User: What does the starting design look like, and how does it sit on its target?

The target is the flagellar FliJ protein from Rhodospirillales: MLGEIQKDIVGHTGKREADKAYRALVKHRRQWRDARDRVAGAFSRIDQQRRAMELAVRDYEALQRSGGNAGWISGVVLEKIKARAKALDRVTGDMIHKARLAEDRKEQLYRAWRKHEERRRQRERERGMRDLGL

The starting design is a 72-residue minibinder: MAKKISKKIKKVAKELKKVSKKDKKGLKKIRKKFKKIAKEIGKASDEDFDKISVDDLILFLFLFRKLKKLLS

Reply: The binder's fourth helix lies along the target's helices from Gln49 to Leu63 and around Ile81 and Arg84. Its second helix meets target Trp72, in a loop, while its Phe49 and Ile52 sit by target Arg84. All structures and binding effects here are computed, so they may be mistaken.

User: What happens with V54P, L67F and K68P? Binder Val54 touches target Gln49, Leu67 touches Trp72, and Lys68 meets Gly68 and Trp72.

Reply: The variant ranks worse and has no reliable pose. Proline at 68 could disrupt the helix, but the three mutations cannot be separated.

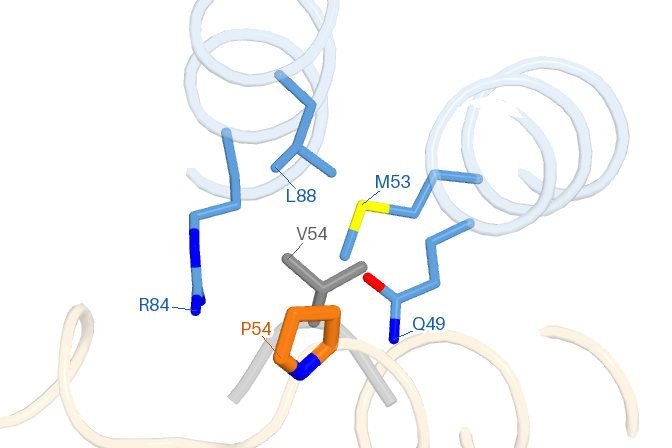
V54P beside target Gln49, Met53, Arg84 and Leu88, with the old side chain gray, the new one orange and the target blue. Dashes in these pictures mark polar contacts in a single prediction; the description keeps to bonds found in a majority of the models.

User: And V54P with K35I, where binder Lys35 rests on target Trp72?

Reply: Predicted binding is essentially unchanged. Pro54 touches target Gln49, Met53 and Leu88, while Ile35 only grazes Trp72. Position 54 begins its helix, where proline is usually easier to accommodate.

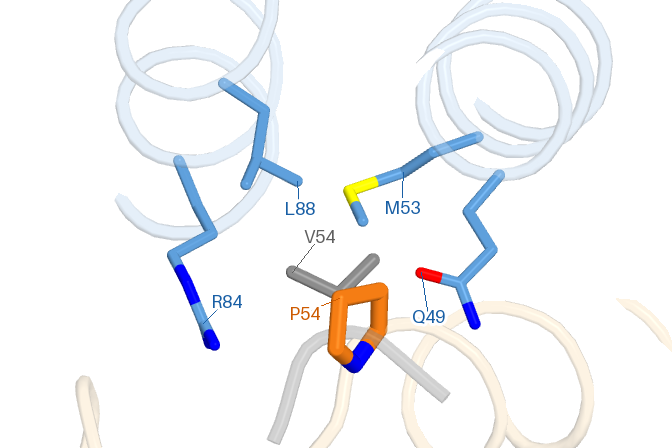
V54P with target Gln49, Met53, Arg84 and Leu88.

User: What about I52D and L57F? Binder Ile52 has a backbone hydrogen bond to target Arg84, and Leu57 lies against Met53 and Arg84.

Reply: This is a much poorer predicted binder, with no dependable placement. Either the new charge or the larger ring could be responsible.

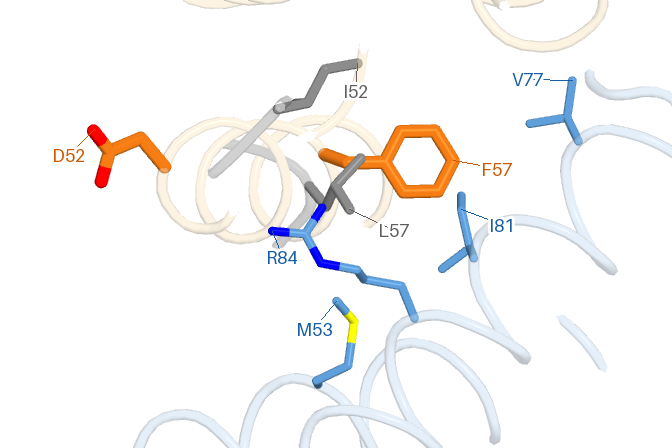
L57F and I52D overlaid on the parent's pose, with target Met53, Val77, Ile81 and Arg84.

User: Binder Phe49 covers target Lys80, Ile81 and Arg84. What does F49A do?

Reply: It is predicted to impair binding, and the pose becomes uncertain. Alanine probably cannot replace the ring's cover over Ile81 and the hydrocarbon stems of the two basic residues.

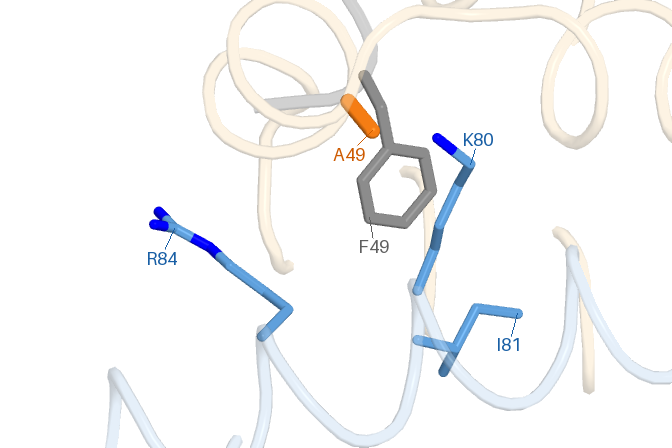
F49A with target Lys80, Ile81 and Arg84.

User: How do V54N, L61V and K68I fare? Binder Val54 touches target Gln49, Leu61 touches Ala56 and Ile81, and Lys68 contacts Trp72 and hydrogen-bonds to Gly68's backbone.

Reply: The modelled interaction gets stronger, and this variant becomes the parent. Asn54 hydrogen-bonds to target Gln49 and Arg84 and touches Leu88. Val61 adds Tyr60, and Ile68 settles against Leu63 and Trp72. Both polar pairing and nonpolar packing may contribute.

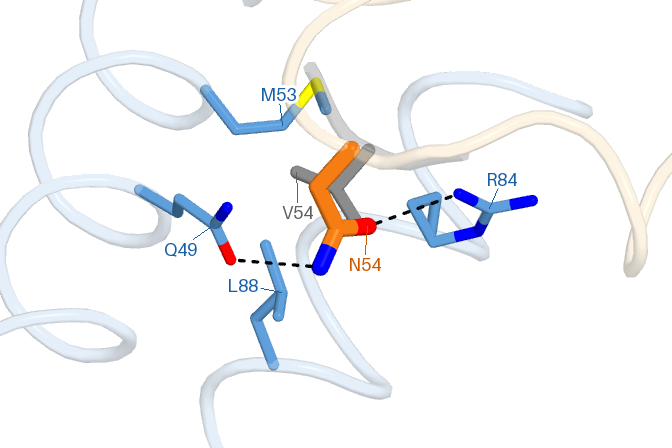
V54N with target Gln49, Met53, Arg84 and Leu88.

User: Binder Arg31 leans on target Trp72. What of R31K?

Reply: It ranks about level, so the parent stays. Lys31 keeps the contact, suggesting that either long basic side chain can lie against the ring.

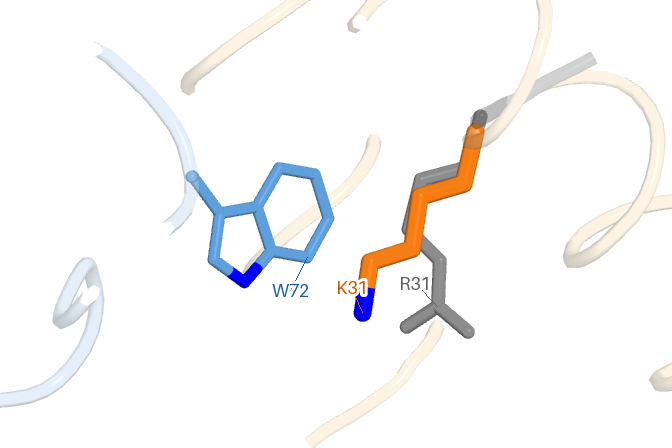
R31K with target Trp72.

User: And K35I with N54T? Binder Lys35 touches target Trp72, while Asn54 bonds to Gln49 and Arg84 and touches Leu88.

Reply: The pair ranks worse. Ile35 still meets Trp72, but Thr54 retains only the Arg84 bond. Losing Gln49 and Leu88 is the likelier cause, since K35I has already appeared in a neutral pair.

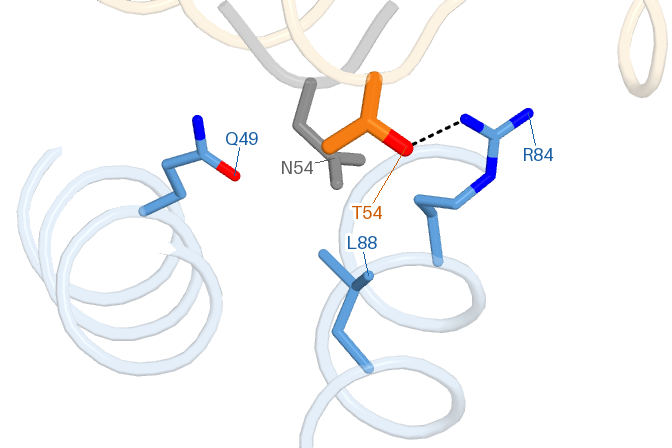
N54T with target Gln49, Arg84 and Leu88.

User: What does I52E do, given binder Ile52's backbone bond to target Arg84?

Reply: It is predicted to impair binding severely, leaving no trustworthy pose. The contacts don't explain this, as glutamate has the same backbone. Both acidic replacements here accompany large drops, so isoleucine may support the binder's own loop.

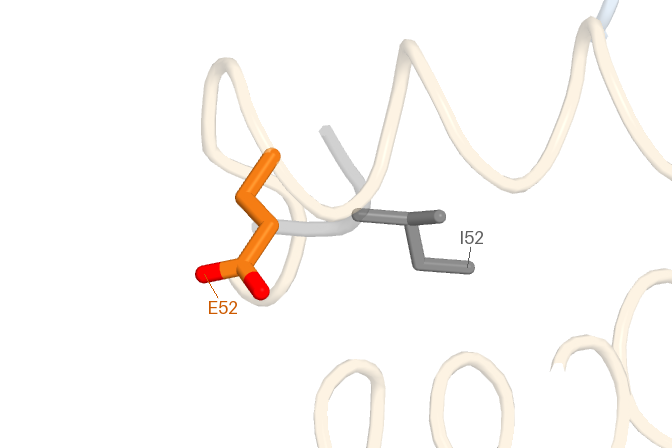
I52E overlaid on the parent's pose, with no target residue near enough to draw.

User: What about R31Q, F60L and R65L? Binder Arg31 touches target Trp72, Phe60 spans Ile73, Val77 and Ile81, and Arg65 now just brushes Asp59.

Reply: The result is a poorer predicted binder. Gln31 keeps Trp72, and Leu65 reaches target Ala56, Asp59 and Tyr60, but Leu60 makes no lasting contact. Losing the ring from that hydrophobic patch is a plausible cause, though it is not isolated.

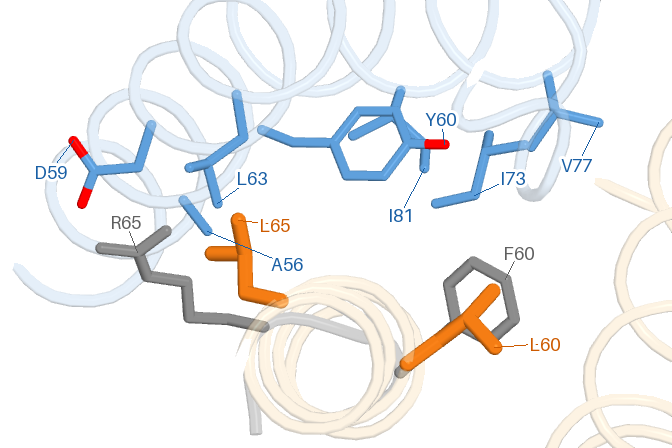
R65L and F60L with target Ala56, Asp59, Tyr60, Ile73, Val77 and Ile81.

User: And N54H, replacing the binder's asparagine that bonds to target Gln49 and Arg84?

Reply: The modelled interaction gets far weaker, and no clear pose emerges. Histidine can form hydrogen bonds, but its ring may be too bulky for this spot.

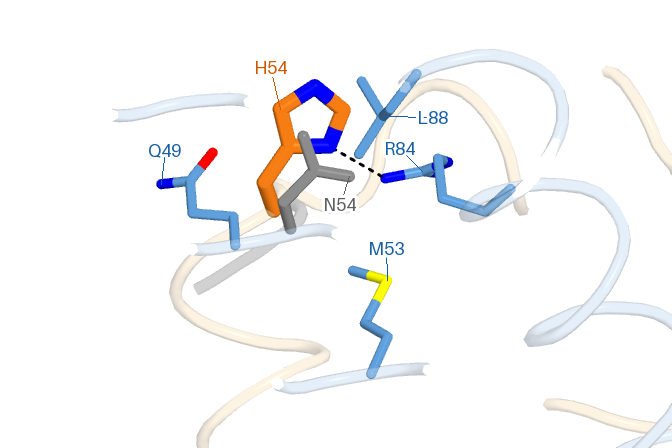
N54H with target Gln49, Met53, Arg84 and Leu88.

User: What does K35I do alone, where the binder's lysine lies on target Trp72?

Reply: Predicted binding hardly moves. Ile35 only skims the ring, so the lysine's contact seems dispensable. That supports attributing the earlier pair's decline to N54T.

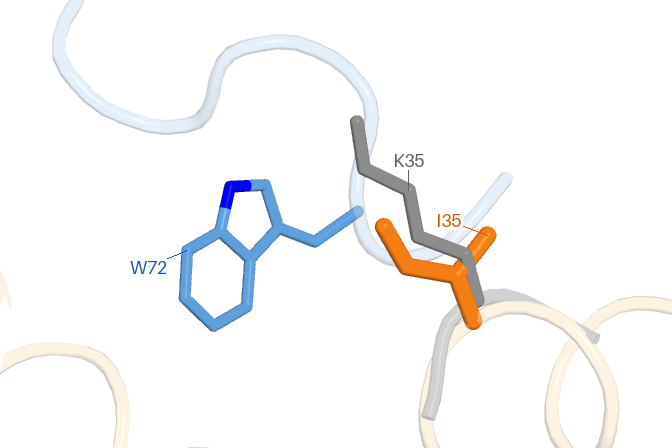
K35I with target Trp72.

User: How about R31I and F49Q? Binder Arg31 touches target Trp72, and Phe49 lies on Lys80 and Arg84, with a backbone bond to the latter.

Reply: This variant ranks far worse and cannot be placed reliably. Losing the ring at 49 would fit the alanine result, although R31I may contribute.

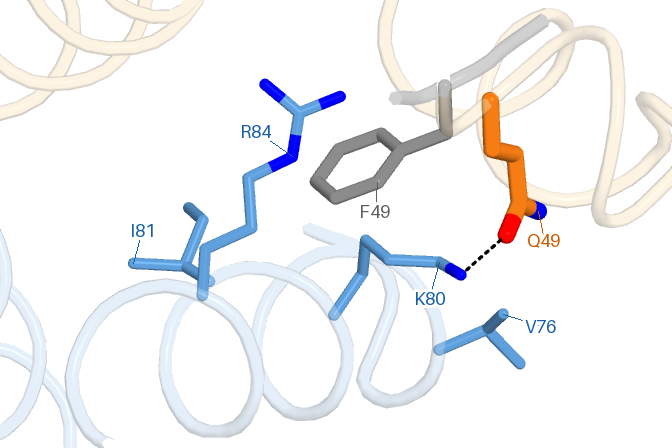
F49Q with target Val76, Lys80, Ile81 and Arg84.

User: And F49E, R65V and L67F? Binder Phe49 sits on target Lys80 and Arg84, Arg65 grazes Asp59, and Leu67 touches Trp72.

Reply: Together they are predicted to impair binding sharply, with the pose unresolved. Glutamate might seem suited to two basic neighbors, but that site appears to favor a broad nonpolar surface. The other two mutations cloud that inference.

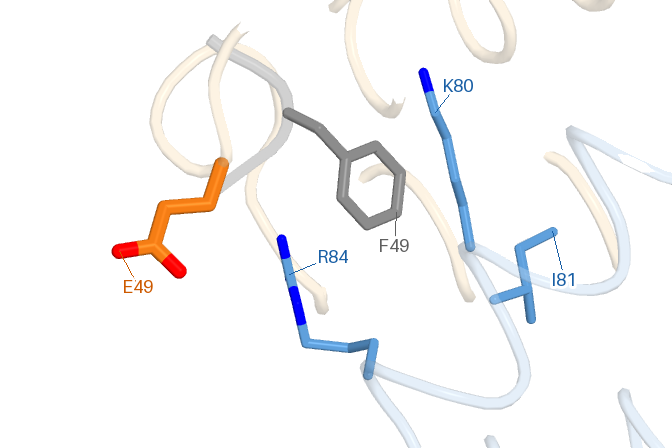
F49E overlaid on the parent's pose, with target Lys80, Ile81 and Arg84.

User: What of K35I with K43D? Binder Lys35 meets target Trp72, and Lys43 scarcely reaches Lys80.

Reply: The ranking holds steady. Ile35 touches Trp72, and Asp43 remains at the fringe of Lys80, probably too peripheral for the charge reversal to matter.

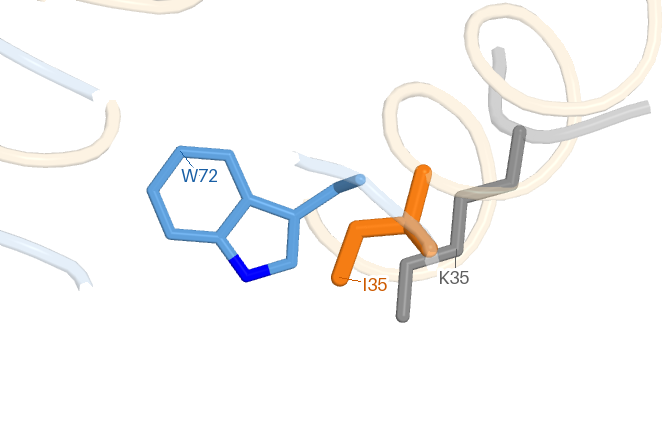
K35I beside target Trp72.

User: Binder Phe64 contacts target Tyr60, Leu63, Trp72 and Ile73. What happens with F64A?

Reply: It is predicted to improve binding and becomes the parent. Ala64 keeps only Tyr60 and Ile73. Elsewhere, binder Phe49 regains target Ile81, Asn54 gains Met53, and Val61 shifts from Ile81 to Ile73. The ring may have crowded the interface, so that removing it lets the helix seat better.

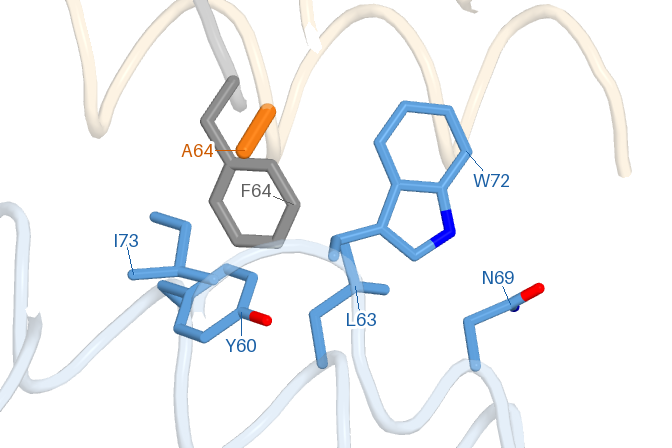
F64A with target Tyr60, Leu63, Asn69, Trp72 and Ile73.

User: And L57I with V61S? Binder Leu57 touches target Met53 and Arg84, and Val61 touches Ala56, Tyr60 and Ile73.

Reply: The modelled interaction weakens. Ile57 adds target Ile81, while Ser61 loses Ile73 and makes a backbone hydrogen bond with Tyr60. Binder Ala64 also loses Ile73. Serine may suit this hydrophobic patch poorly, but either mutation could be responsible.

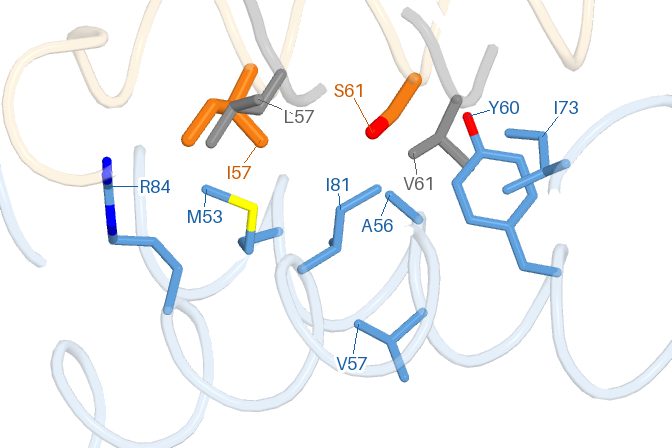
V61S and L57I with target Met53, Ala56, Tyr60, Ile73, Ile81 and Arg84.

User: What about F34L, A38G and R65Y? Binder Phe34 touches target Trp72 and Ile73, and Ala38 grazes Trp72 and Val77. Arg65 now touches Leu63 and forms a salt bridge with Asp59.

Reply: It is a comparable predicted binder, and the parent stays. Leu34 keeps only Trp72, Gly38 brushes Val77, and Tyr65 lies against Asp59, Tyr60 and Leu63. Gains and losses may cancel, but the salt bridge seems replaceable.

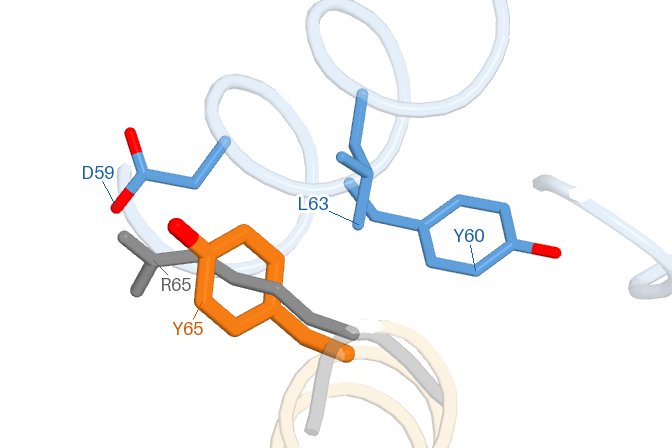
R65Y with target Asp59, Tyr60 and Leu63.

User: And N54Q, D55A and R65Q? Binder Asn54 bonds to target Gln49 and Arg84, Asp55 bonds to Gln49, and Arg65 pairs with Asp59.

Reply: This ranks much worse, without a credible pose. Alanine cannot make Asp55's side-chain bond, and glutamine may be too long at 54, so the network around Gln49 may be disrupted. No single mutation is isolated.

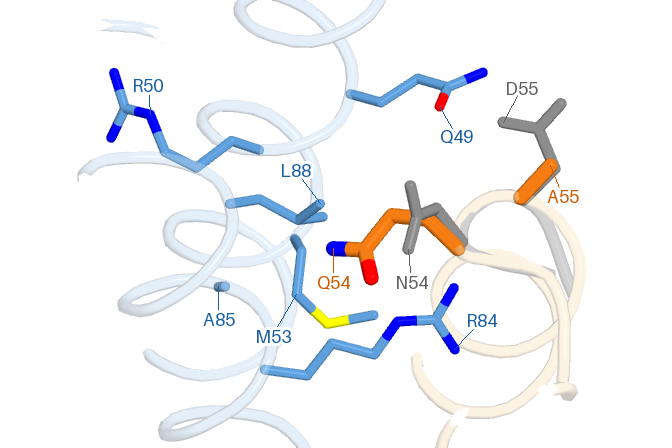
N54Q and D55A with target Gln49, Met53, Arg84 and Leu88.

User: How do R31K and R65I fare? Binder Arg31 touches target Trp72, while Arg65 contacts Leu63 and pairs with Asp59.

Reply: The variant is a better predicted binder, and both mutations are kept. Lys31 stays on Trp72, Ile65 rests against target Ala56, Asp59, Tyr60 and Leu63, and binder Lys35 gains a hydrogen bond to target Gly71's backbone. R31K alone was neutral in an earlier parent, so broader nonpolar packing at 65 is the likelier explanation. Leucine made similar contacts in a poorer variant, but that one also lost Phe60.

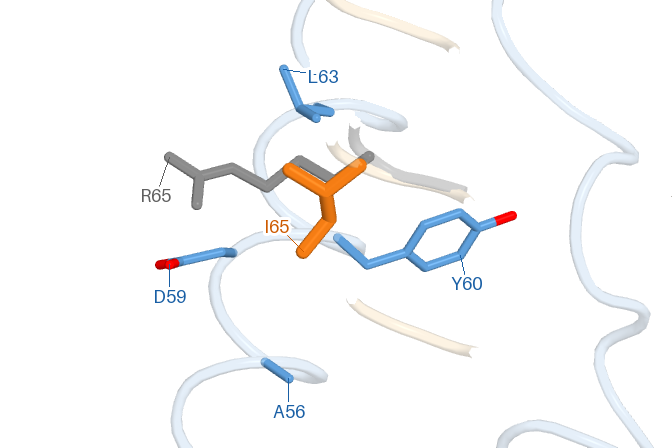
R65I with target Ala56, Asp59, Tyr60 and Leu63.

User: Which design is best overall?

Reply: That last variant, which carries R31K, V54N, L61V, F64A, R65I and K68I. It ranks far better than the start, and its interface is predicted with confidence.

Its sequence is: MAKKISKKIKKVAKELKKVSKKDKKGLKKIKKKFKKIAKEIGKASDEDFDKISNDDLILFVFLAIKLIKLLS

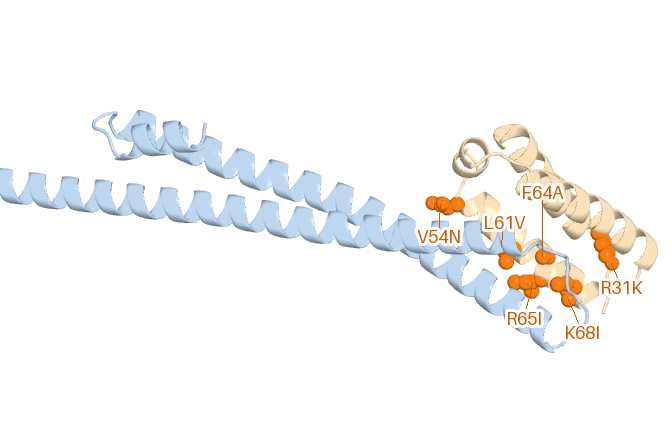
The final complex, with the target pale blue, the binder pale orange and the side chains that differ from the start as orange spheres.

User: What does this target want from a binder?

Reply: The predictions favor a mostly hydrophobic fourth helix with a polar tip. At that tip, binder Asn54 and Asp55 hydrogen-bond to target Gln49, and Asn54 also to Arg84. Binder Leu57 and Ile58 cover target Met53. Small Ala64 is preferred to phenylalanine, and the best design surrounds it with aliphatic side chains at 61, 65 and 68, facing target Ala56, Tyr60, Leu63, Ile73 and Trp72.

They also favor keeping binder Phe49 against target Lys80, Ile81 and Arg84, Ile52 in the loop, and probably Phe60 on target Ile73 and Ile81. Binder positions 35 and 43 look tolerant, and 31 accepts either basic residue.

The changes to avoid are acids at binder position 52, small or polar residues at 49, and histidine or probably threonine at 54. Serine at 61 and proline at 68 are also suspect, though each appears only alongside other mutations.